Reshaping a minibinder for a phage protein

The target is a phage protein, with this sequence: MGLLPARTAVLNYMSTVDEADTQQVMLALKSQYGREKQFTEPLFLEHLMSLECNGYLEQTGYDLDELGNLRIRYKITEDGQSAVEKYVVKEFRH

The starting binder has this sequence: MSLSSQTVDVDLDGTTIRVRIYLIIYPNGKPDEFVAIISKDPPPSEGTLAKLEKGAEDLKEELVKALEKLLGLKLNASIKFKNGKIESITLEKV

Predicted starting complex, target first:
Amino acid sequence: MGLLPARTAVLNYMSTVDEADTQQVMLALKSQYGREKQFTEPLFLEHLMSLECNGYLEQTGYDLDELGNLRIRYKITEDGQSAVEKYVVKEFRH
Amino acid sequence: MSLSSQTVDVDLDGTTIRVRIYLIIYPNGKPDEFVAIISKDPPPSEGTLAKLEKGAEDLKEELVKALEKLLGLKLNASIKFKNGKIESITLEKV
Repeated sequence: MGLLPARTAVLNYMSTVDEADTQQVMLALKSQYGREKQFTEPLFLEHLMSLECNGYLEQTGYDLDELGNLRIRYKITEDGQSAVEKYVVKEFRH
Repeated sequence: MSLSSQTVDVDLDGTTIRVRIYLIIYPNGKPDEFVAIISKDPPPSEGTLAKLEKGAEDLKEELVKALEKLLGLKLNASIKFKNGKIESITLEKV
């Protein structure tokens, strides 16, 4: 099984749920990506923010977690869904 | 807490770069954060400009510093406003 780039995998996962924050995304991807050095909360938050910057995600809310760190919830947009369908190899989509 | 965010298209040496900017104000004395996230691929639909909230002028120095860090360059910047909102930011390499 080949792995998508982590940022693309985040977008692909977002296409399968109504909304998620960074921890929920990481939990969902842990079995596939959890051994990567880049499997960190700051980097995955950057992935989500970057996807929002592209217009593929939009915020649905925000708060602070128990450690006082920013937590933003996102949902996929129509543009994000199109990007998944256009760029994600069928064997990686759910 | 308070989170303000927007997406801005930035013209760097003739290349349009989409930047999403966050201003995060934390409770409990934690330092405020200014985060600029750049997307290199592809820019959003042409003519779509995210707008900084009112206060973008107060944040000009922090915006430039965030972009310098993100791009790895020393930059001069000018900000174009339309109707009290940021319309575009022009960057030049130093």

Every structure and every effect on binding below is a model's prediction, presumably a reasonable guess but never a measurement.

Tyr26 lies in the second strand of the starting binder, which the model cannot place reliably on the target, so it has no known contacts. Does the Tyr26Ala variant bind less well than the start? Yes, it is predicted to bind less well. Trimming the ring to a methyl group leaves the placement uncertain, and no contact explains the loss. The start remains the current lead.

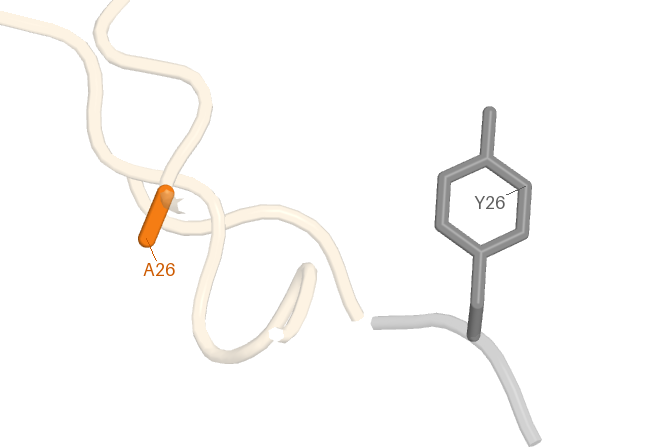
Tyr26Ala is shown with the old side chain in gray and the new one in orange, while target residues, blue in these close-ups, are too distant to be drawn. Here and below, any dashes link polar atoms that lie close in one sampled model; the discussion ignores those that don't recur across predictions.

Met1, at the binder's amino terminus, likewise has no assignable partner. Could Met1Arg boost affinity for the target? No, it is expected to reduce binding. With a positive side chain in place of a greasy one, the binder still has no settled position, so the cause is unclear. Met1 stays.

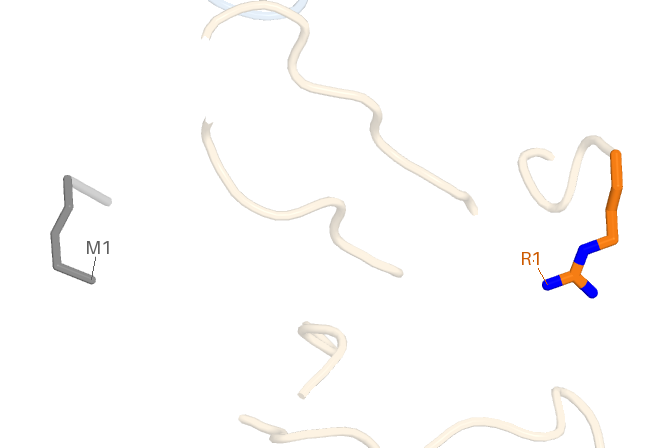
Met1Arg is shown with the old binder overlaid on the new pose and no target residue within range.

Arg18 sits in the binder's second strand, also without known contacts. Does Arg18Val improve binding? No, predicted binding gets worse. Valine generally suits a strand, but no dependable complex emerges to explain the result, and the mutation is dropped.

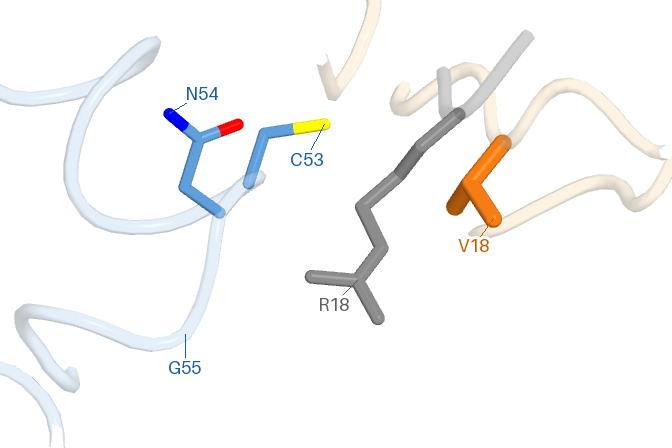
Arg18Val is shown with target residues Cys53, Asn54 and Gly55.

The binder's Tyr22, Phe34 and Glu87 lie in its second, third and fifth strands, with no established partners. Does combining Tyr22Asn, Phe34Gln and Glu87Ile favor binding or disfavor it? It strongly favors predicted binding, and this variant becomes the current lead.

The binder now takes a definite position. Its Gln34 rests against Leu45 and Met49 on a target helix, its Asn22 grazes the target's Met49, Gln59, Ile72 and Tyr74, and its Ile87 makes no lasting contact. Replacing two aromatic rings with slimmer amides may let the sheet lie closer to the target, though the three mutations arrive together and none can take the credit alone.

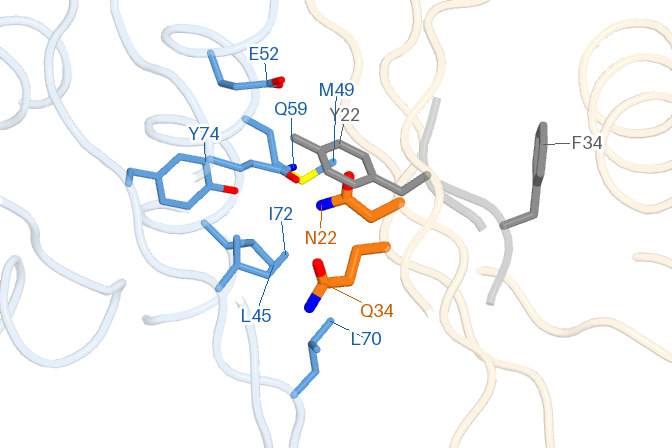
Tyr22Asn and Phe34Gln are shown with target residues including Leu45, Met49, Gln59, Ile72 and Tyr74.

In the current lead, Ser5 in the first strand hydrogen bonds to target Gln59, Ile24 in the second leans on target Leu70, and Lys85 in the fifth brushes target Leu43 and Glu46. Can Ser5Arg, Ile24Val and Lys85Arg be made together without losing binding? No, predicted binding drops sharply. The model can no longer place the binder with confidence. Two of the mutations look conservative, but valine shortens a hydrophobic side chain and both arginines need more room, so any of the three could contribute. None is kept.

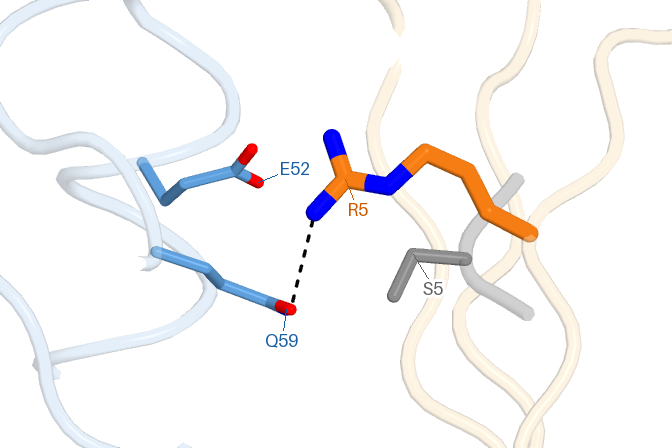
Ser5Arg is shown with target residues Glu52 and Gln59.

Ser5Arg is next paired with Leu73Ile, changing the binder serine that bonds to target Gln59 and a binder loop residue with no regular target contact. Does this variant bind less well than the current lead? Yes, less well, according to the model. The binder's Arg5 still hydrogen bonds to target Gln59 and also presses against it. Elsewhere the binder gains contacts with target Tyr62 and Ile72, but its Met1 and Pro27 let go of target Leu64. The long arginine may force an unprofitable adjustment, although Leu73Ile could also matter. The lead is unchanged.

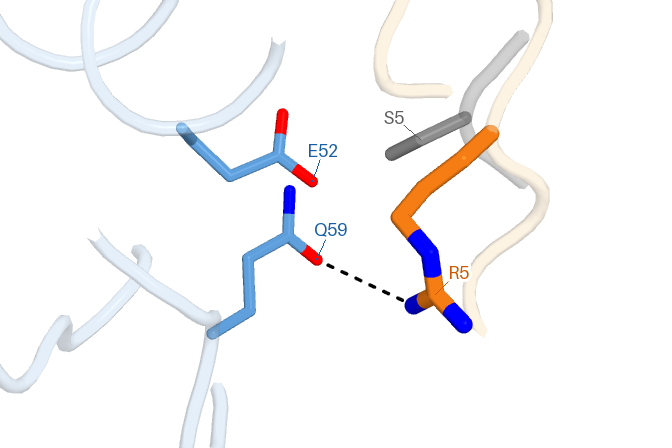
Ser5Arg is shown in this variant beside the target's Glu52 and Gln59.

Neither Glu33, in the binder's third strand, nor Pro43, in the loop after it, touches the target consistently. Could Glu33Ala with Pro43Glu boost affinity? Yes, the pair is predicted to boost binding, and both mutations join the current lead. The new residues make no steady contact either, but the binder's Asn22 now settles against target Ile72. Moving a negative charge and freeing a loop from a proline may act indirectly; the contacts do not show which matters.

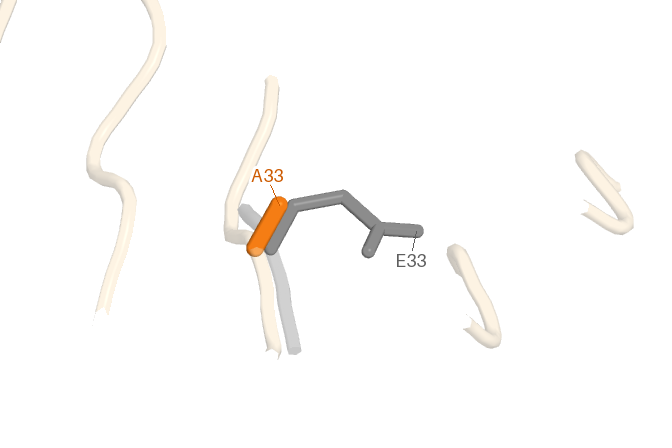
Glu33Ala is shown with no target residue near enough to draw.

The binder's Leu3, in the amino-terminal loop, nestles against target Tyr62 and Ile72. Its Ser5 bonds to target Gln59, and its Ala36, in the third strand, lies against target Glu46 and Met49. Does combining Leu3Phe, Ser5Pro and Ala36Arg improve binding? No, modelled binding becomes much worse, and no reliable complex remains. Proline removes the hydroxyl and fits strands poorly, while phenylalanine and arginine add bulk where smaller residues already meet the target. Each is a plausible cause, and all are discarded.

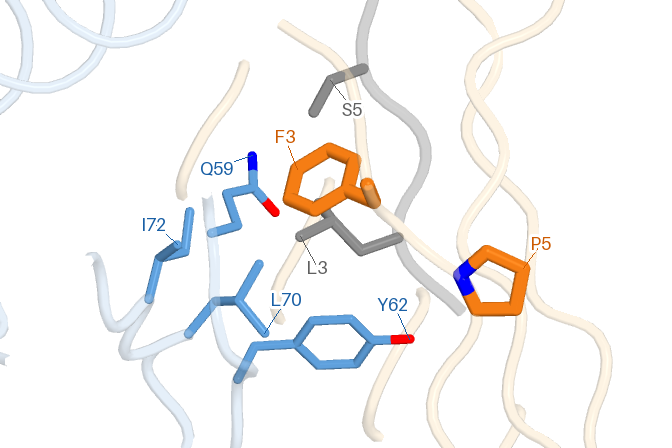
Leu3Phe and Ser5Pro are shown with target residues Gln59, Tyr62, Leu70 and Ile72.

Met1 of the current lead stretches along the target's Tyr62, Asp63 and Leu64. Does Met1Ile favor binding or disfavor it? It disfavors binding in the prediction. The isoleucine still meets target Tyr62 and Leu64 but misses Asp63. Both side chains are hydrophobic, so methionine's greater reach and flexibility probably suit this surface better than a shorter, branched shape. Met1 is retained.

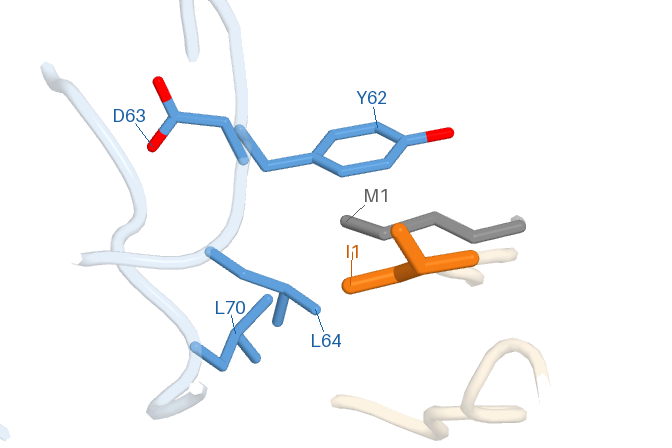
Met1Ile is shown with target residues Tyr62, Asp63, Leu64 and Leu70.

Arg20, in the binder's second strand, lies across target Met49 and Cys53 and forms a salt bridge with target Glu52. Can Arg20Tyr be made without worrying about binding? No, binding is expected to drop. Tyrosine keeps contact with all three target residues and even hydrogen bonds to Glu52. A neutral hydroxyl seems an incomplete substitute for a positive charge beside that carboxylate, and the lead keeps its arginine.

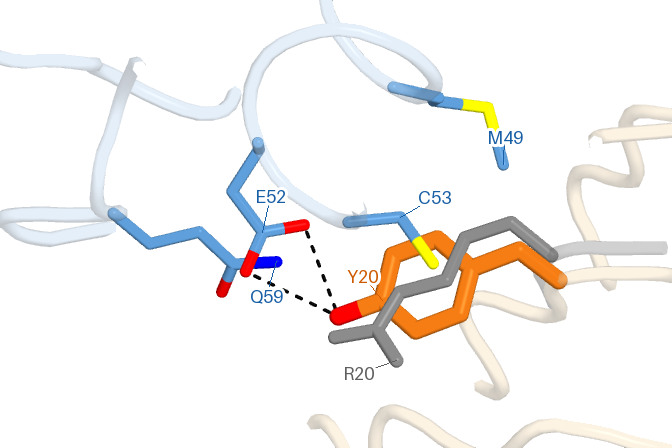
Arg20Tyr is shown with target residues Met49, Glu52, Cys53 and Gln59.

In the binder's sheet, Tyr26 now rests on target Leu64, and Gln34 on target Leu45 and Met49. Does the variant with Tyr26Phe and Gln34Phe bind less well than the current lead? Yes, it is predicted to bind far less well. The binder's Phe26 still meets target Leu64, while its Phe34 touches target Leu45 and Leu70 but leaves Met49. Position 34 has reverted to its starting residue, which supports the idea that a rigid ring fits poorly there. The hydroxyl lost at position 26 may count too, however. Neither mutation is carried forward.

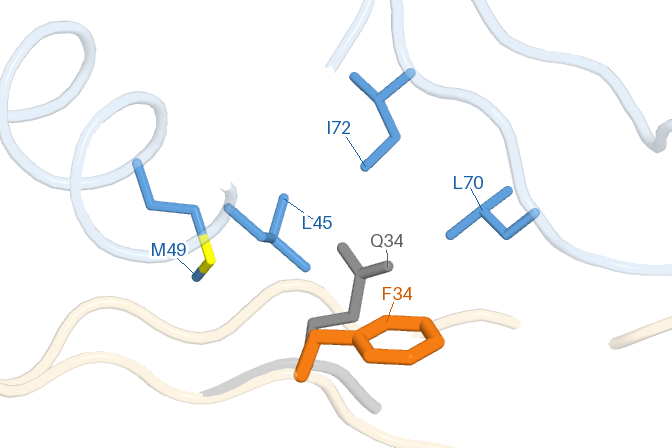
Gln34Phe is shown with target residues Leu45, Met49, Leu70 and Ile72.

The binder's Ile21 and Ile37, in its second and third strands, only skim target Met49 and Glu46, respectively. Could Ile21Arg with Ile37Leu raise affinity? No, computed binding falls steeply. The binder shifts, leaving its Arg21 just grazing target Tyr62 and its Leu37 without a regular partner. Its Asn22 loses both a hydrogen bond to target Gln59 and contact with Ile72, and its Lys85 no longer rests on target Glu46. The isoleucines may support the sheet that presents these other side chains. Both stay in the lead.

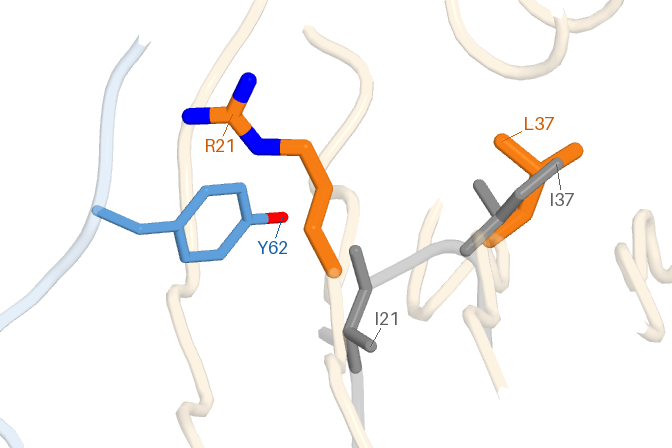
Ile21Arg and Ile37Leu are shown with target Tyr62, the old binder overlaid on the new pose.

Two binder loop residues touch different parts of the target: Leu3 meets its Tyr62 and Ile72, and Ile38 meets Ser50 and Cys53 on its helix. Does Leu3Val with Ile38Phe improve binding? No, predicted binding is much worse. The binder's Val3 reaches target Tyr62 but not Ile72. Its Phe38 keeps the old partners, yet its Lys85 loses both packing and a salt bridge with target Glu46. Valine may be too short, and the larger ring may nudge the sheet off the helix, but these effects cannot be separated. The pair is set aside.

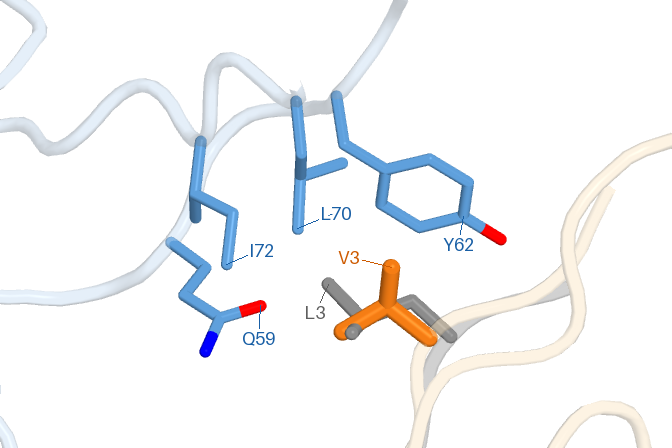
Leu3Val is shown with target residues Gln59, Tyr62, Leu70 and Ile72.

The binder's Arg20 still pairs with target Glu52 and covers target Met49 and Cys53. Does Arg20Ala favor binding or disfavor it? It heavily disfavors predicted binding, and the binder's position becomes uncertain. Tyrosine, which keeps the packing without the charge, costs less than alanine, which can supply neither. This suggests that arginine contributes through both its long chain and its charged tip. It remains in the lead.

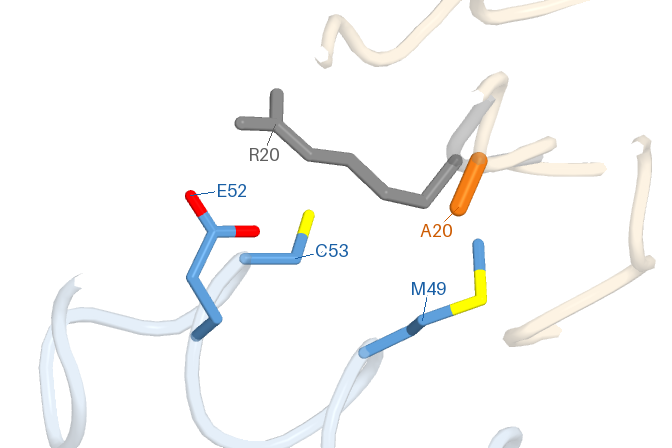
Arg20Ala is shown with target residues Met49, Glu52 and Cys53, the variant overlaid on the earlier pose.

The binder's Leu3 touches Tyr62 and Ile72 on the target's strands, and its Ile24 touches nearby target Leu70. Can Leu3Ser and Ile24Pro be introduced without sacrificing binding? No, a large drop is predicted, and the model finds no trustworthy arrangement. Serine is probably too small and polar for this hydrophobic patch, and proline may distort the binder's second strand. Either could be responsible, and neither is kept.

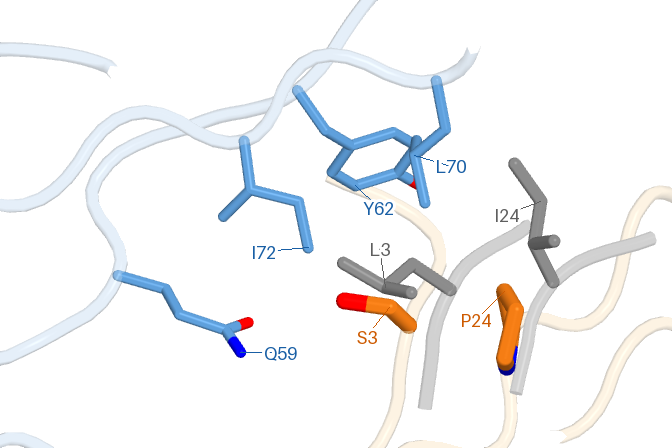
Leu3Ser and Ile24Pro are shown with target residues Gln59, Tyr62, Leu70 and Ile72, the variant overlaid on the earlier pose.

Ser5His changes only the first-strand binder residue that hydrogen bonds to target Gln59. Does this variant bind less well than the current lead? Yes, its modelled binding is weaker. Histidine makes only glancing contact with target Glu52 and Gln59, and the hydrogen bond is gone. Since an arginine variant keeps that bond and also falls behind, the position seems to call for small size as well as hydrogen bonding. The binder keeps Ser5.

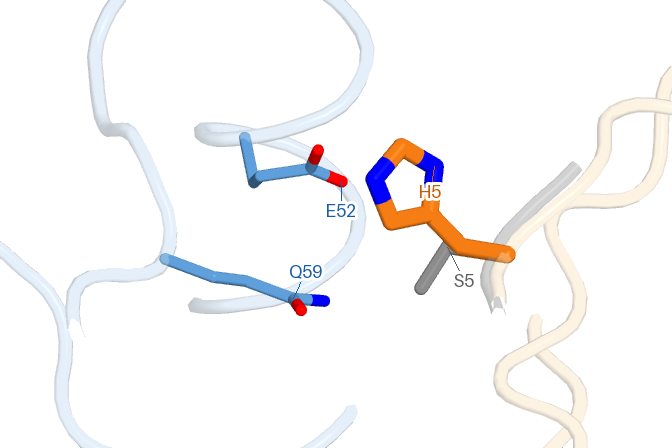
Ser5His is shown with target residues Glu52 and Gln59.

Pro42, in the loop after the binder's third strand, has no persistent contact with the target. Could Pro42Glu boost affinity? Yes, it is predicted to boost binding, and the variant becomes the current lead. The glutamate hydrogen bonds to the backbone of target Ala6 and Arg7 and lies against both of them and His47. Those two residues begin a target helix, where exposed backbone NH groups welcome a negative charge, which plausibly explains the gain.

Contacts change elsewhere too. The binder's Met1 gains a backbone hydrogen bond to target Tyr62, its Leu3 reaches target Leu70, and its Tyr26 meets target Asn69. Meanwhile its Met1 leaves target Asp63 and its Pro27 leaves target Leu64.

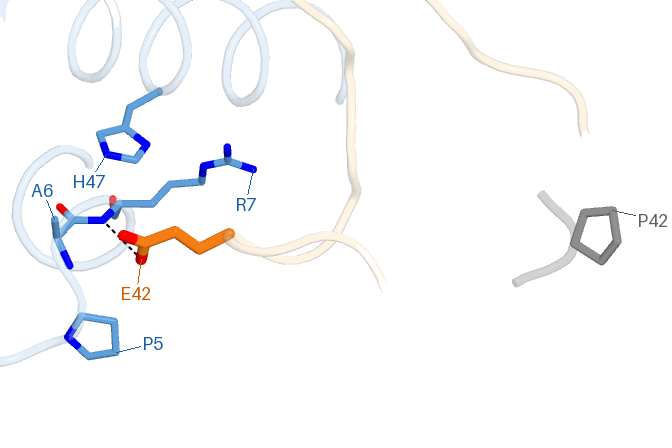
Pro42Glu is shown with target residues Pro5, Ala6, Arg7 and His47, the old binder overlaid on the new pose.

The best design overall carries Tyr22Asn, Glu33Ala, Phe34Gln, Pro42Glu, Pro43Glu and Glu87Ile. It is predicted to bind far better than the start, with a confidently modelled interface.

Its sequence is: MSLSSQTVDVDLDGTTIRVRINLIIYPNGKPDAQVAIISKDEEPSEGTLAKLEKGAEDLKEELVKALEKLLGLKLNASIKFKNGKIISITLEKV

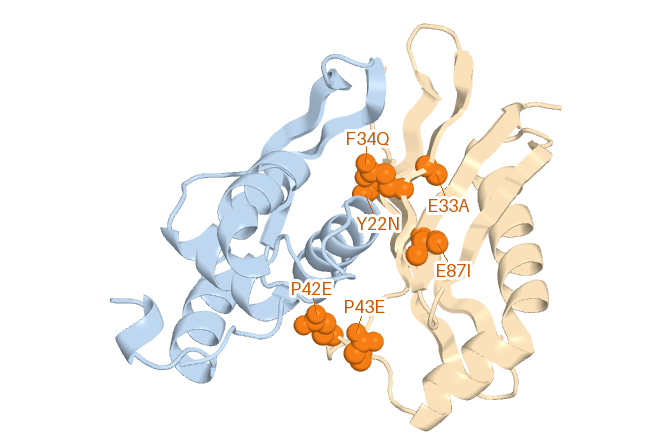
The whole final complex is shown with the target in pale blue, the binder in pale orange and the side chains that differ from the start as orange spheres.

Against this target's strands, the predictions favor hydrophobic side chains with enough reach: the binder's Met1, Leu3, Ile24 and Tyr26 together cover target Tyr62, Leu64, Leu70 and Ile72. Beside them, compact polar residues are preferred, with binder Ser5 and Asn22 hydrogen bonding to target Gln59.

Against the target's helices, the predictions favor a long, positive side chain at binder position 20, to cover target Met49 and Cys53 and pair with Glu52, and a glutamate at binder position 42, to meet the backbone of target Ala6 and Arg7. The binder's slim Gln34, small Ala36 and aliphatic Ile38 complete the packing, and its Lys85 pairs with target Glu46. The preferences at positions 1, 5, 20 and 42 rest on single mutations, while the others are less certain.

The predictions argue against shortening binder positions 1 and 3, enlarging 5 or 36, removing the charge at 20, restoring aromatic rings at 22 and 34, or putting proline in the strands. They also favor leaving the binder's Ile21 and Ile37 alone, even though these hardly touch the target.